The target is a serine-tRNA synthetase type 1 N-terminal domain-containing protein from Nitrospirota.

Target sequence: MWKRIKNNFDSGIGRIKWFSSILSERMKIEFSVIKLVSDRDKKEKERAEKLRLIGERVFELKEQQDKNVLKDKVIAGSISEIEKLNAEIEDINKKVSEVSKVEG

Starting nanobody, numbered sequentially: QVQLVESGGGLVQAGGSLRLSCAASGSISSVNIMGWYRQAPGKQRELVAAILRGGTGGYADSVKGRFTISRDNAKNTVYLQMNSLKPGDTAVYYCNLIQAGGGDVEYYWGQGTQVTVSS

Co-folded model of the target and the binder:
């Protein structure tokens, strides 16, 4: 029973609200950092997948020696998505820095 | 994956003391919160105390001044020193770890250790 309840425990939001009704402001800040770091890790994983796709596509195109690989639609699209992910990751890094300064 | 192993529970008379320990092993993030919850028979699980890696702790009102949470980051171990124990502190005590994971917030629980306070 306990293991199933633990494994099926619902809503991190429910835990956060109950937890935060008892916790100091500094602990709420640390939980916010945990959430931001988790989101950044997800976006870094997505970026790595896009880089993998670019490498795979370049390998497929190796026999087309007069082709500009940067103009290939798969590669160009993946580069565009990586640029978007980089901006999102930078924004998260700024938020983590701002939240950490409140600890000061 | 993280495993949590509690120890230190037992039977103690009212006014006595116990020290609980919880060792975490596996892939521990540098950004985490460790803590203790308890559940008495027929009652909802409640937070007792939580602690950050930097040592800042928080306590439920019912245990403030009697319980002290601490941690040893080198051993990834959290402790709960329980003094001036009361029969109302009787419960199963569970260790908890919350950490940043690869894309999600991760929650881990121990199996629990029984604390029984007799009058």
């Amino acid at each position: 029973m306990w293991k199933r309840i633990k494994n099926n425990f619902d809503s991190g939001i429910g835990r956060i609200k109950w937890f935060s009704s008892i916790l100091s402001e500094r602990m709420k800040i640390e939980f916010s950092v945990i959430k931001l770091v988790s989101d950044r890790d997800k976006k870094e994983k997505e970026r790595a997948e896009k880089l993998r796709l670019i490498g795979e596509r370049v390998f497929e195109l190796k026999e087309q020696q007069d082709k500009n690989v940067l103009k290939d639609k798969v590669i160009a699209g993946s580069i565009s998505e990586i640029e978007k992910l980089n901006a999102e990751i930078e924004d998260i890094n700024k938020k983590v820095s701002e939240v950490s300064k409140v600890e000061g | 994956q993280v495993q949590l192993v509690e120890s230190g529970g037992g039977l103690v008379q009212a006014g006595g003391s116990l020290r609980l320990s919880c060792a975490a092993s596996g892939s521990i993030s540098s950004v985490n919160i460790m803590g203790w919850y308890r559940q008495a028979p027929g009652k909802q699980r409640e937070l007792v105390a939580a602690i950050l890696r930097g040592g800042t702790g928080g306590y439920a009102d019912s245990v403030k001044g009697r319980f002290t949470i601490s941690r040893d980051n080198a051993k990834n171990t959290v402790y709960l020193q329980m003094n001036s124990l009361k029969p109302g502190d009787t419960a199963v005590y569970y260790c908890n770890l919350i950490q940043a994971g690869g894309g999600d917030v991760e929650y881990y629980w121990g199996q629990g250790t029984q604390v029984t306070v007799s009058s």

All structures and binding outcomes here come from computation, and none has been measured.

## Glycine 54

The binder's G54, in CDR2, has no lasting contact with the target. What does G54D do?

Computed binding goes up. D54 forms a salt bridge with the target's R26, and pairing these opposite charges probably explains the gain. This mutant becomes the running best.

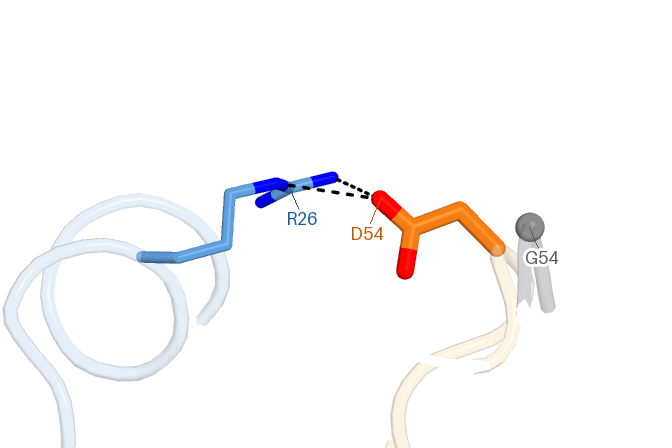
G54D beside the target's R26, with the old side chain gray, the new one orange and target residues blue. Each close-up shows one of several predicted models, with close polar atoms joined by dashes; the text counts only contacts that most of the models share.

## Aspartate 54

How does D54T fare, replacing the aspartate that pairs with the target's R26?

It scores below the running best, and the model cannot place it reliably. Threonine is polar but uncharged, so the missing salt bridge is the likely cause. D54 stays.

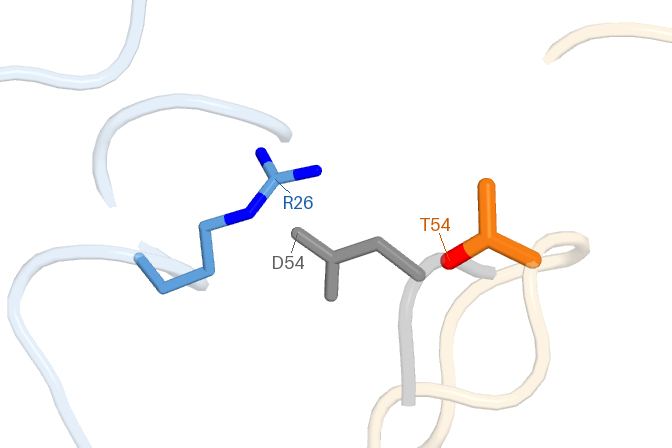
D54T with the target's R26.

## Glycines 101 and 102

In the binder's CDR3, G101 hydrogen-bonds through its backbone to the target's S38, while G102 grazes S38, D41, K42 and K45. What happens with G101T and G102S together?

Predicted affinity is far lower, and no dependable bound structure emerges. The loop may need a conformation that glycine allows, but neither swap can be blamed individually. Both are dropped.

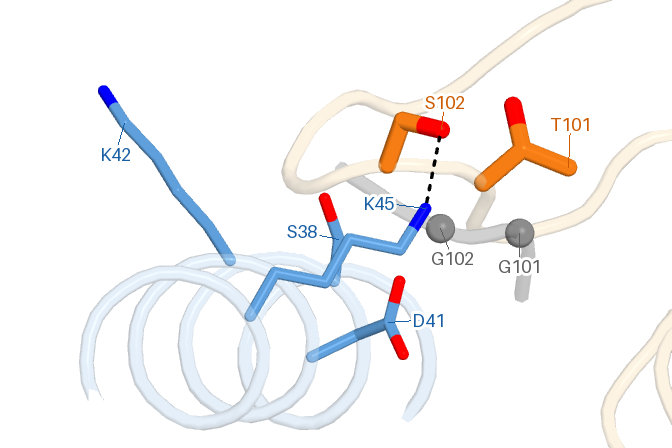
G101T and G102S with the target's S38, D41, K42 and K45.

## Glycine 103

The binder's G103 shares a backbone-to-backbone hydrogen bond with the target's S38. What follows from G103S?

Computed binding holds about level. S103 only brushes the target's S38, K42 and K45, but the binder's G102 gains a backbone bond to K42, which may compensate. The running best keeps glycine.

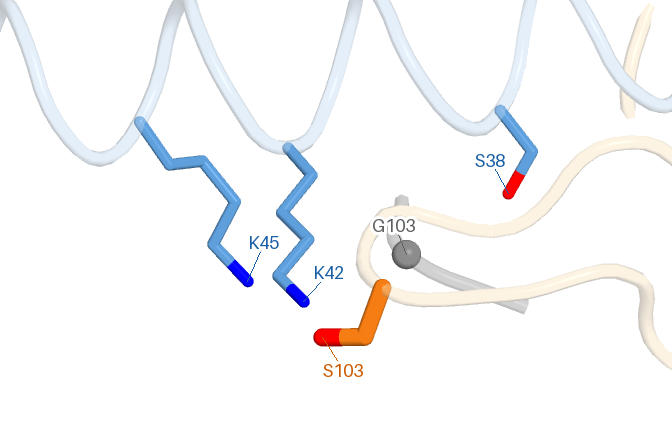
G103S with the target's S38, K42 and K45.

## Leucine 52

The binder's L52, in CDR2, rests against the target's R26, M27 and E30. How does L52R compare?

It scores far below the running best and has no trustworthy placement. Arginine could in principle pair with E30, but it probably fits poorly against M27 and brings positive charge close to R26. L52 stays.

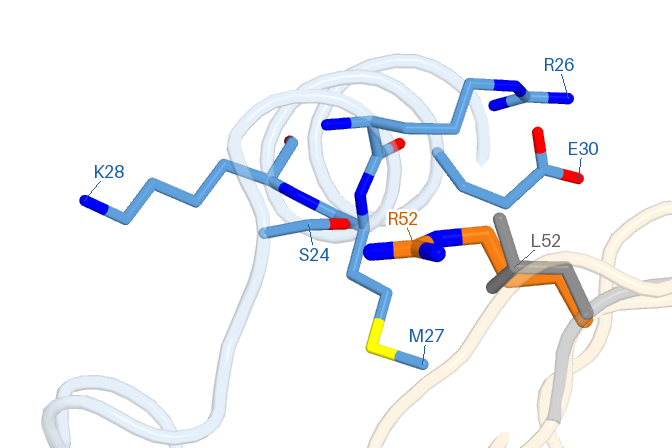
L52R, laid onto the earlier design's pose, with the target's S24, R26, M27, K28 and E30.

## Tyrosine 59

The binder's Y59, in CDR2, only skims the target's I22. What is the effect of Y59K?

Predicted affinity is about the same. K59 skims I22 too, and the binder's I33 picks up the target's F31. Position 59 seems too peripheral to matter much, and the swap is not kept.

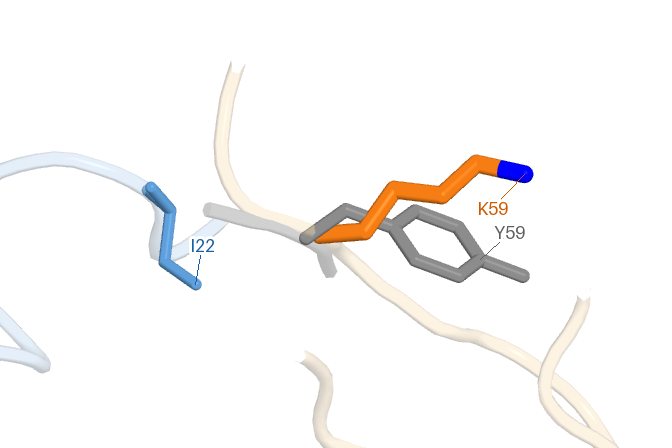
Y59K with the target's I22.

## Valine 31

In CDR1, the binder's V31 touches the target's V33 and I34. Where does V31Y leave the design?

Computed binding goes up. Y31 keeps V33 and trades I34 for V37, one helical turn along. The broad ring probably covers this hydrophobic patch better than valine does. The mutant takes over as the running best.

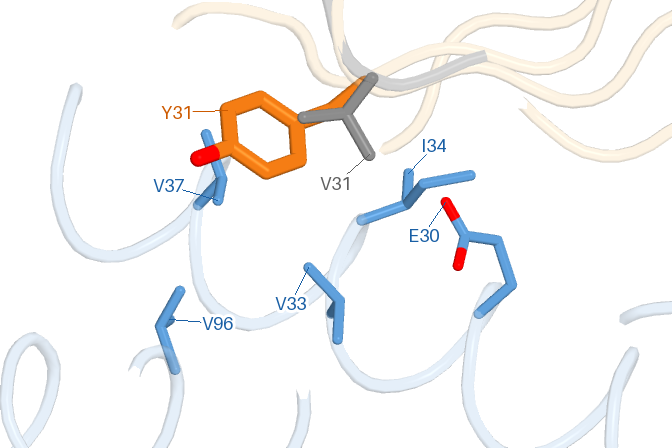
V31Y with the target's E30, V33, I34, V37 and V96.

## Glycine 58 and tyrosine 107

The binder's G58, in CDR2, lightly contacts the target's F19 and L23, and its Y107, in CDR3, lies against G12 and I13. What do G58E and Y107I do together?

The mutant scores above the running best, and the binder shifts on the target. E58 hydrogen-bonds to the target's S24 and leans on R26 and M27, while I107 meets F19. In the framework, the binder's Y37 gains F19 and I22, and L47 moves from F19 to M27. The binder's L52 loses E30.

A new polar anchor and rearranged hydrophobic contacts could both contribute, so neither swap takes the credit alone. Both are carried forward.

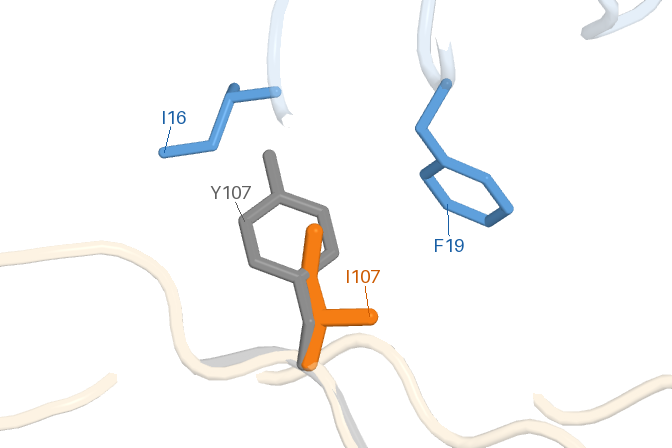
Y107I with the target's I16 and F19, the old binder laid onto the new pose.

## Tyrosine 31

The binder's Y31 covers the target's V33 and V37. What comes of Y31L?

Predicted affinity is lower, although L31 touches both valines and I34 as well. Elsewhere, the binder's L47 and A50 lose the target's M27, and E58 loses R26, while L52 gains E30 and E58 settles against S24. Tyrosine may seat the whole binder better, so it stays.

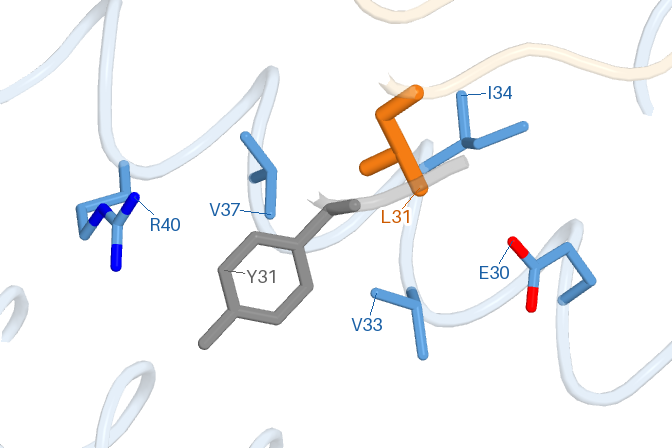
Y31L with the target's E30, V33, I34, V37 and R40.

## Isoleucine 98

The binder's I98, in CDR3, contacts the target's F19 and F31. How does I98V fare?

Computed binding goes up. V98 holds both rings. The binder's W109 gains the target's W18 and I22 and its L52 regains E30, though Y37 loses F19. Removing a methyl group may let neighbouring surfaces settle closer. This is the new running best.

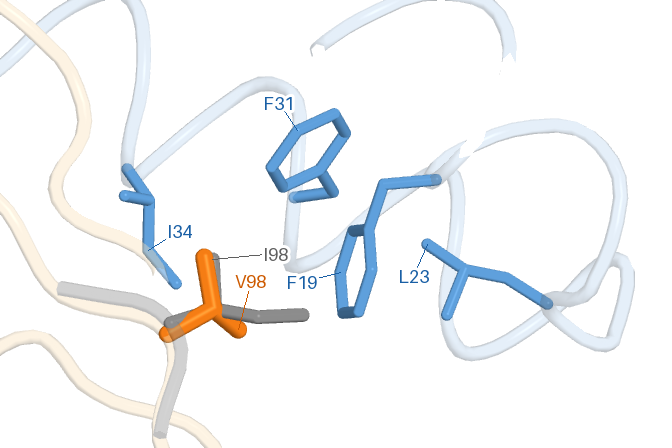
I98V with the target's F19, L23, F31 and I34.

## Valine 98 and aspartate 104

The binder's V98 touches the target's F19 and F31, and the backbone of its D104 hydrogen-bonds to S38. What about V98F with D104W?

The pair scores below the running best. F98 keeps the target's F31 but exchanges F19 for L23. W104 retains the S38 bond and reaches K6. Crowding at position 98 is plausible, though the tryptophan could equally be responsible. Neither is kept.

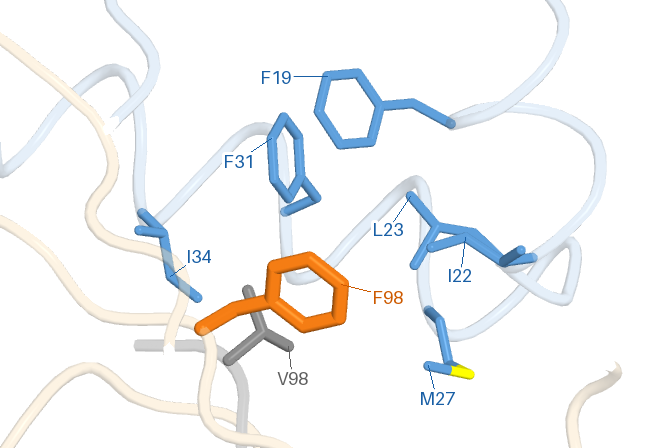
V98F with the target's F19, I22, L23, M27, F31 and I34.

## Asparagine 96

At the base of CDR3, the binder's N96 sits against the target's F19. What does N96F bring?

Predicted affinity is lower. F96 still touches F19, but the binder repositions. Its framework gains contacts with the target's F9 and W18, while its A100 loses V37 and V105 loses I34. The larger ring appears to lever CDR3 away from its helix. N96 stays.

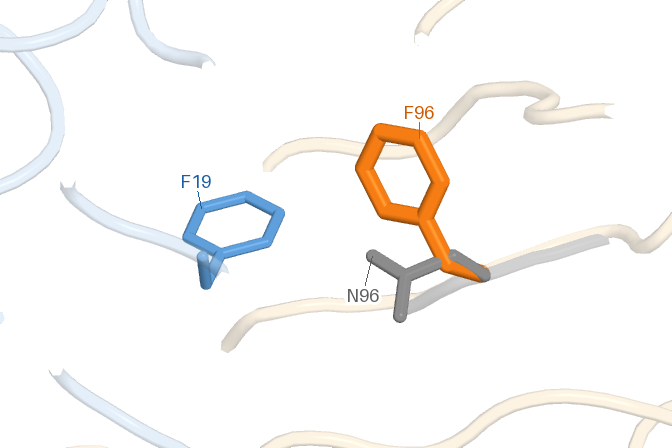
N96F with the target's F19, the old binder laid onto the new pose.

## Glycine 101

The backbone of the binder's G101 bonds to the target's S38. How does G101Y compare?

Computed binding hardly moves. Y101 finds no stable partner, and the binder's D54 loses its salt bridge to R26. New contacts, from the binder's I33 to M27 and its Y37 to F19 and L23, may offset the losses. Glycine is apparently not essential here, but the running best keeps it.

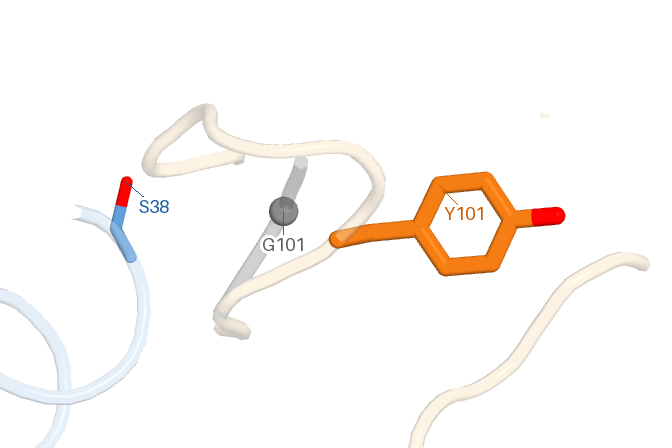
G101Y with the target's S38.

## Arginine 53 and alanine 100

The binder's R53, in CDR2, grazes the target's E30, and its A100, in CDR3, nestles against V37. What results from R53K with A100L?

Computed binding goes down sharply, and the model finds no convincing arrangement. Lysine preserves the charge, so leucine crowding the helix is the more natural suspect, though neither swap is tested alone. Both are discarded.

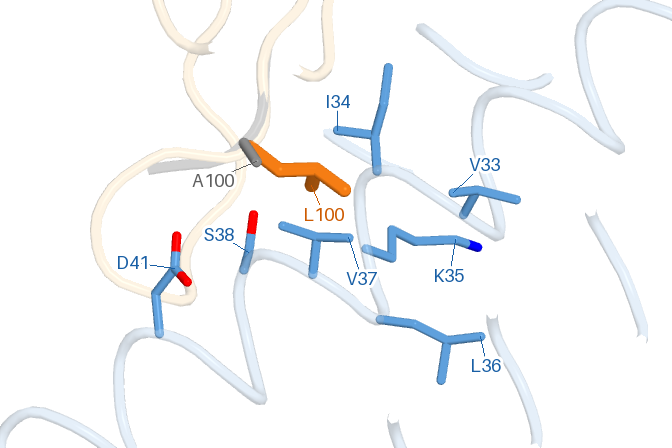
A100L, laid onto the earlier design's pose, with the target's helix from V33 to S38 and D41.

## Glycine 103 again

The binder's G103 still has its backbone bond to the target's S38. What does G103N do?

It scores about level with the running best. N103 hydrogen-bonds to the target's K45 instead, and the binder's G102 bonds to K42. As with serine, the loop seems to exchange polar contacts without net benefit. G103 remains.

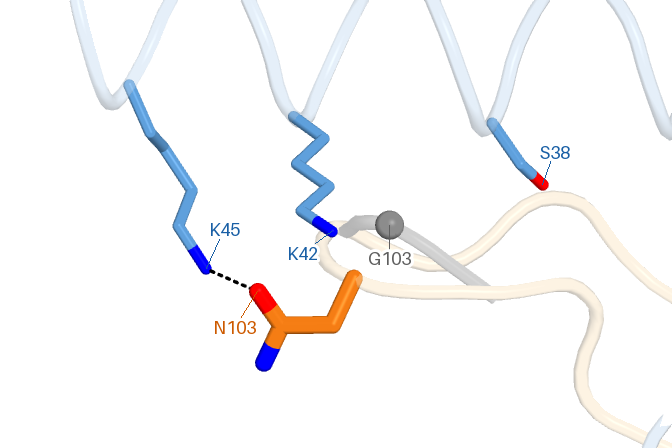
G103N with the target's S38, K42 and K45.

## Valine 98

The binder's V98 contacts the rings of the target's F19 and F31. What is the effect of V98N?

Predicted affinity is lower, and the binder shifts. N98 keeps only F31, while the binder's N96 loses F19 and E58 loses R26. A polar amide is probably a poor match for this aromatic surface, despite being close to valine in size. V98 stays.

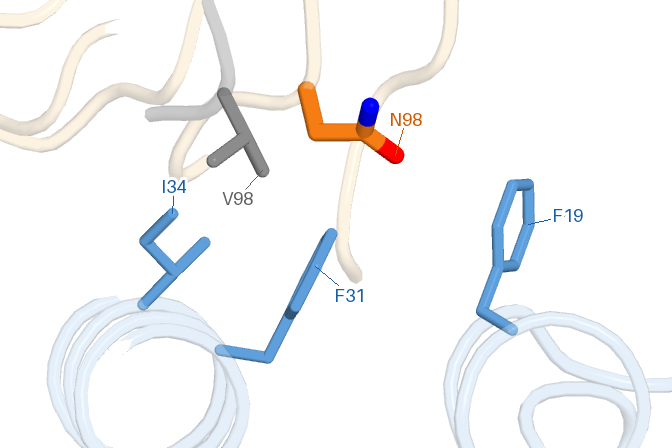
V98N with the target's F19, F31 and I34.

## Tyrosine 31 again

How does Y31Q fare, replacing the binder ring that lies over the target's V33 and V37?

Computed binding goes down. Q31 retains only V37. The binder's framework gains contacts around the target's W18, F19 and I22, but its L47 loses M27 and D54 loses the R26 salt bridge. Like leucine, glutamine seems unable to seat the binder as the ring does. Y31 stays.

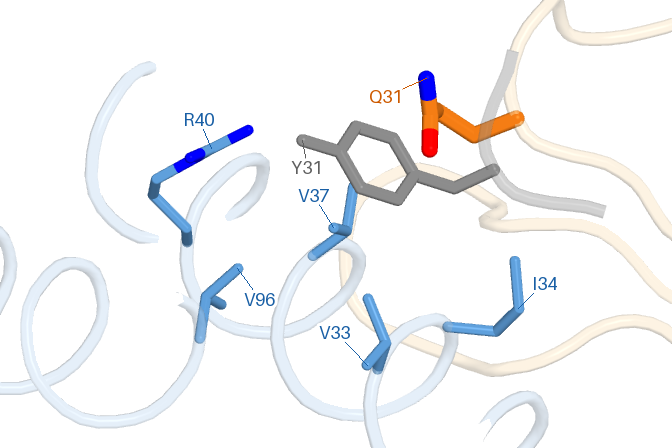
Y31Q with the target's V33, I34, V37, R40 and V96.

## The resulting design

The best design overall carries V31Y, G54D, G58E, I98V and Y107I. Its predicted affinity is far higher than the starting nanobody's, and its modelled interface is moderately confident.

Final sequence: QVQLVESGGGLVQAGGSLRLSCAASGSISSYNIMGWYRQAPGKQRELVAAILRDGTGEYADSVKGRFTISRDNAKNTVYLQMNSLKPGDTAVYYCNLVQAGGGDVEIYWGQGTQVTVSS

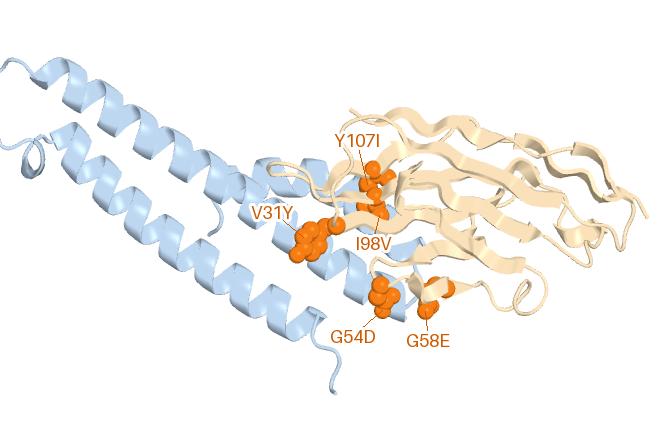
The whole final complex, with the target pale blue, the binder pale orange and side chains that differ from the start as orange spheres.

## What the target wants

The predictions favor hydrophobic cover for the target's helical surfaces. Around its F19 and F31, that means a compact nonpolar residue at binder position 98, with valine the best tried, alongside N96, V105, I107 and W109. The target's V33 and V37 favor tyrosine at binder position 31, and its M27 is covered by the binder's L47 and A50.

Near the target's R26, the predictions favor aspartate at binder position 54 and leucine at 52. E58 adds a hydrogen bond to the target's S24, though it is tested only alongside I107. The binder's CDR3 holds the target's S38 through backbone bonds, and single swaps at 101 or 103 change little.

The swaps to avoid in the binder are arginine at 52, threonine at 54, leucine or glutamine at 31, phenylalanine at 96 and asparagine at 98. The pairs G101T with G102S, R53K with A100L, and V98F with D104W also lower predicted affinity.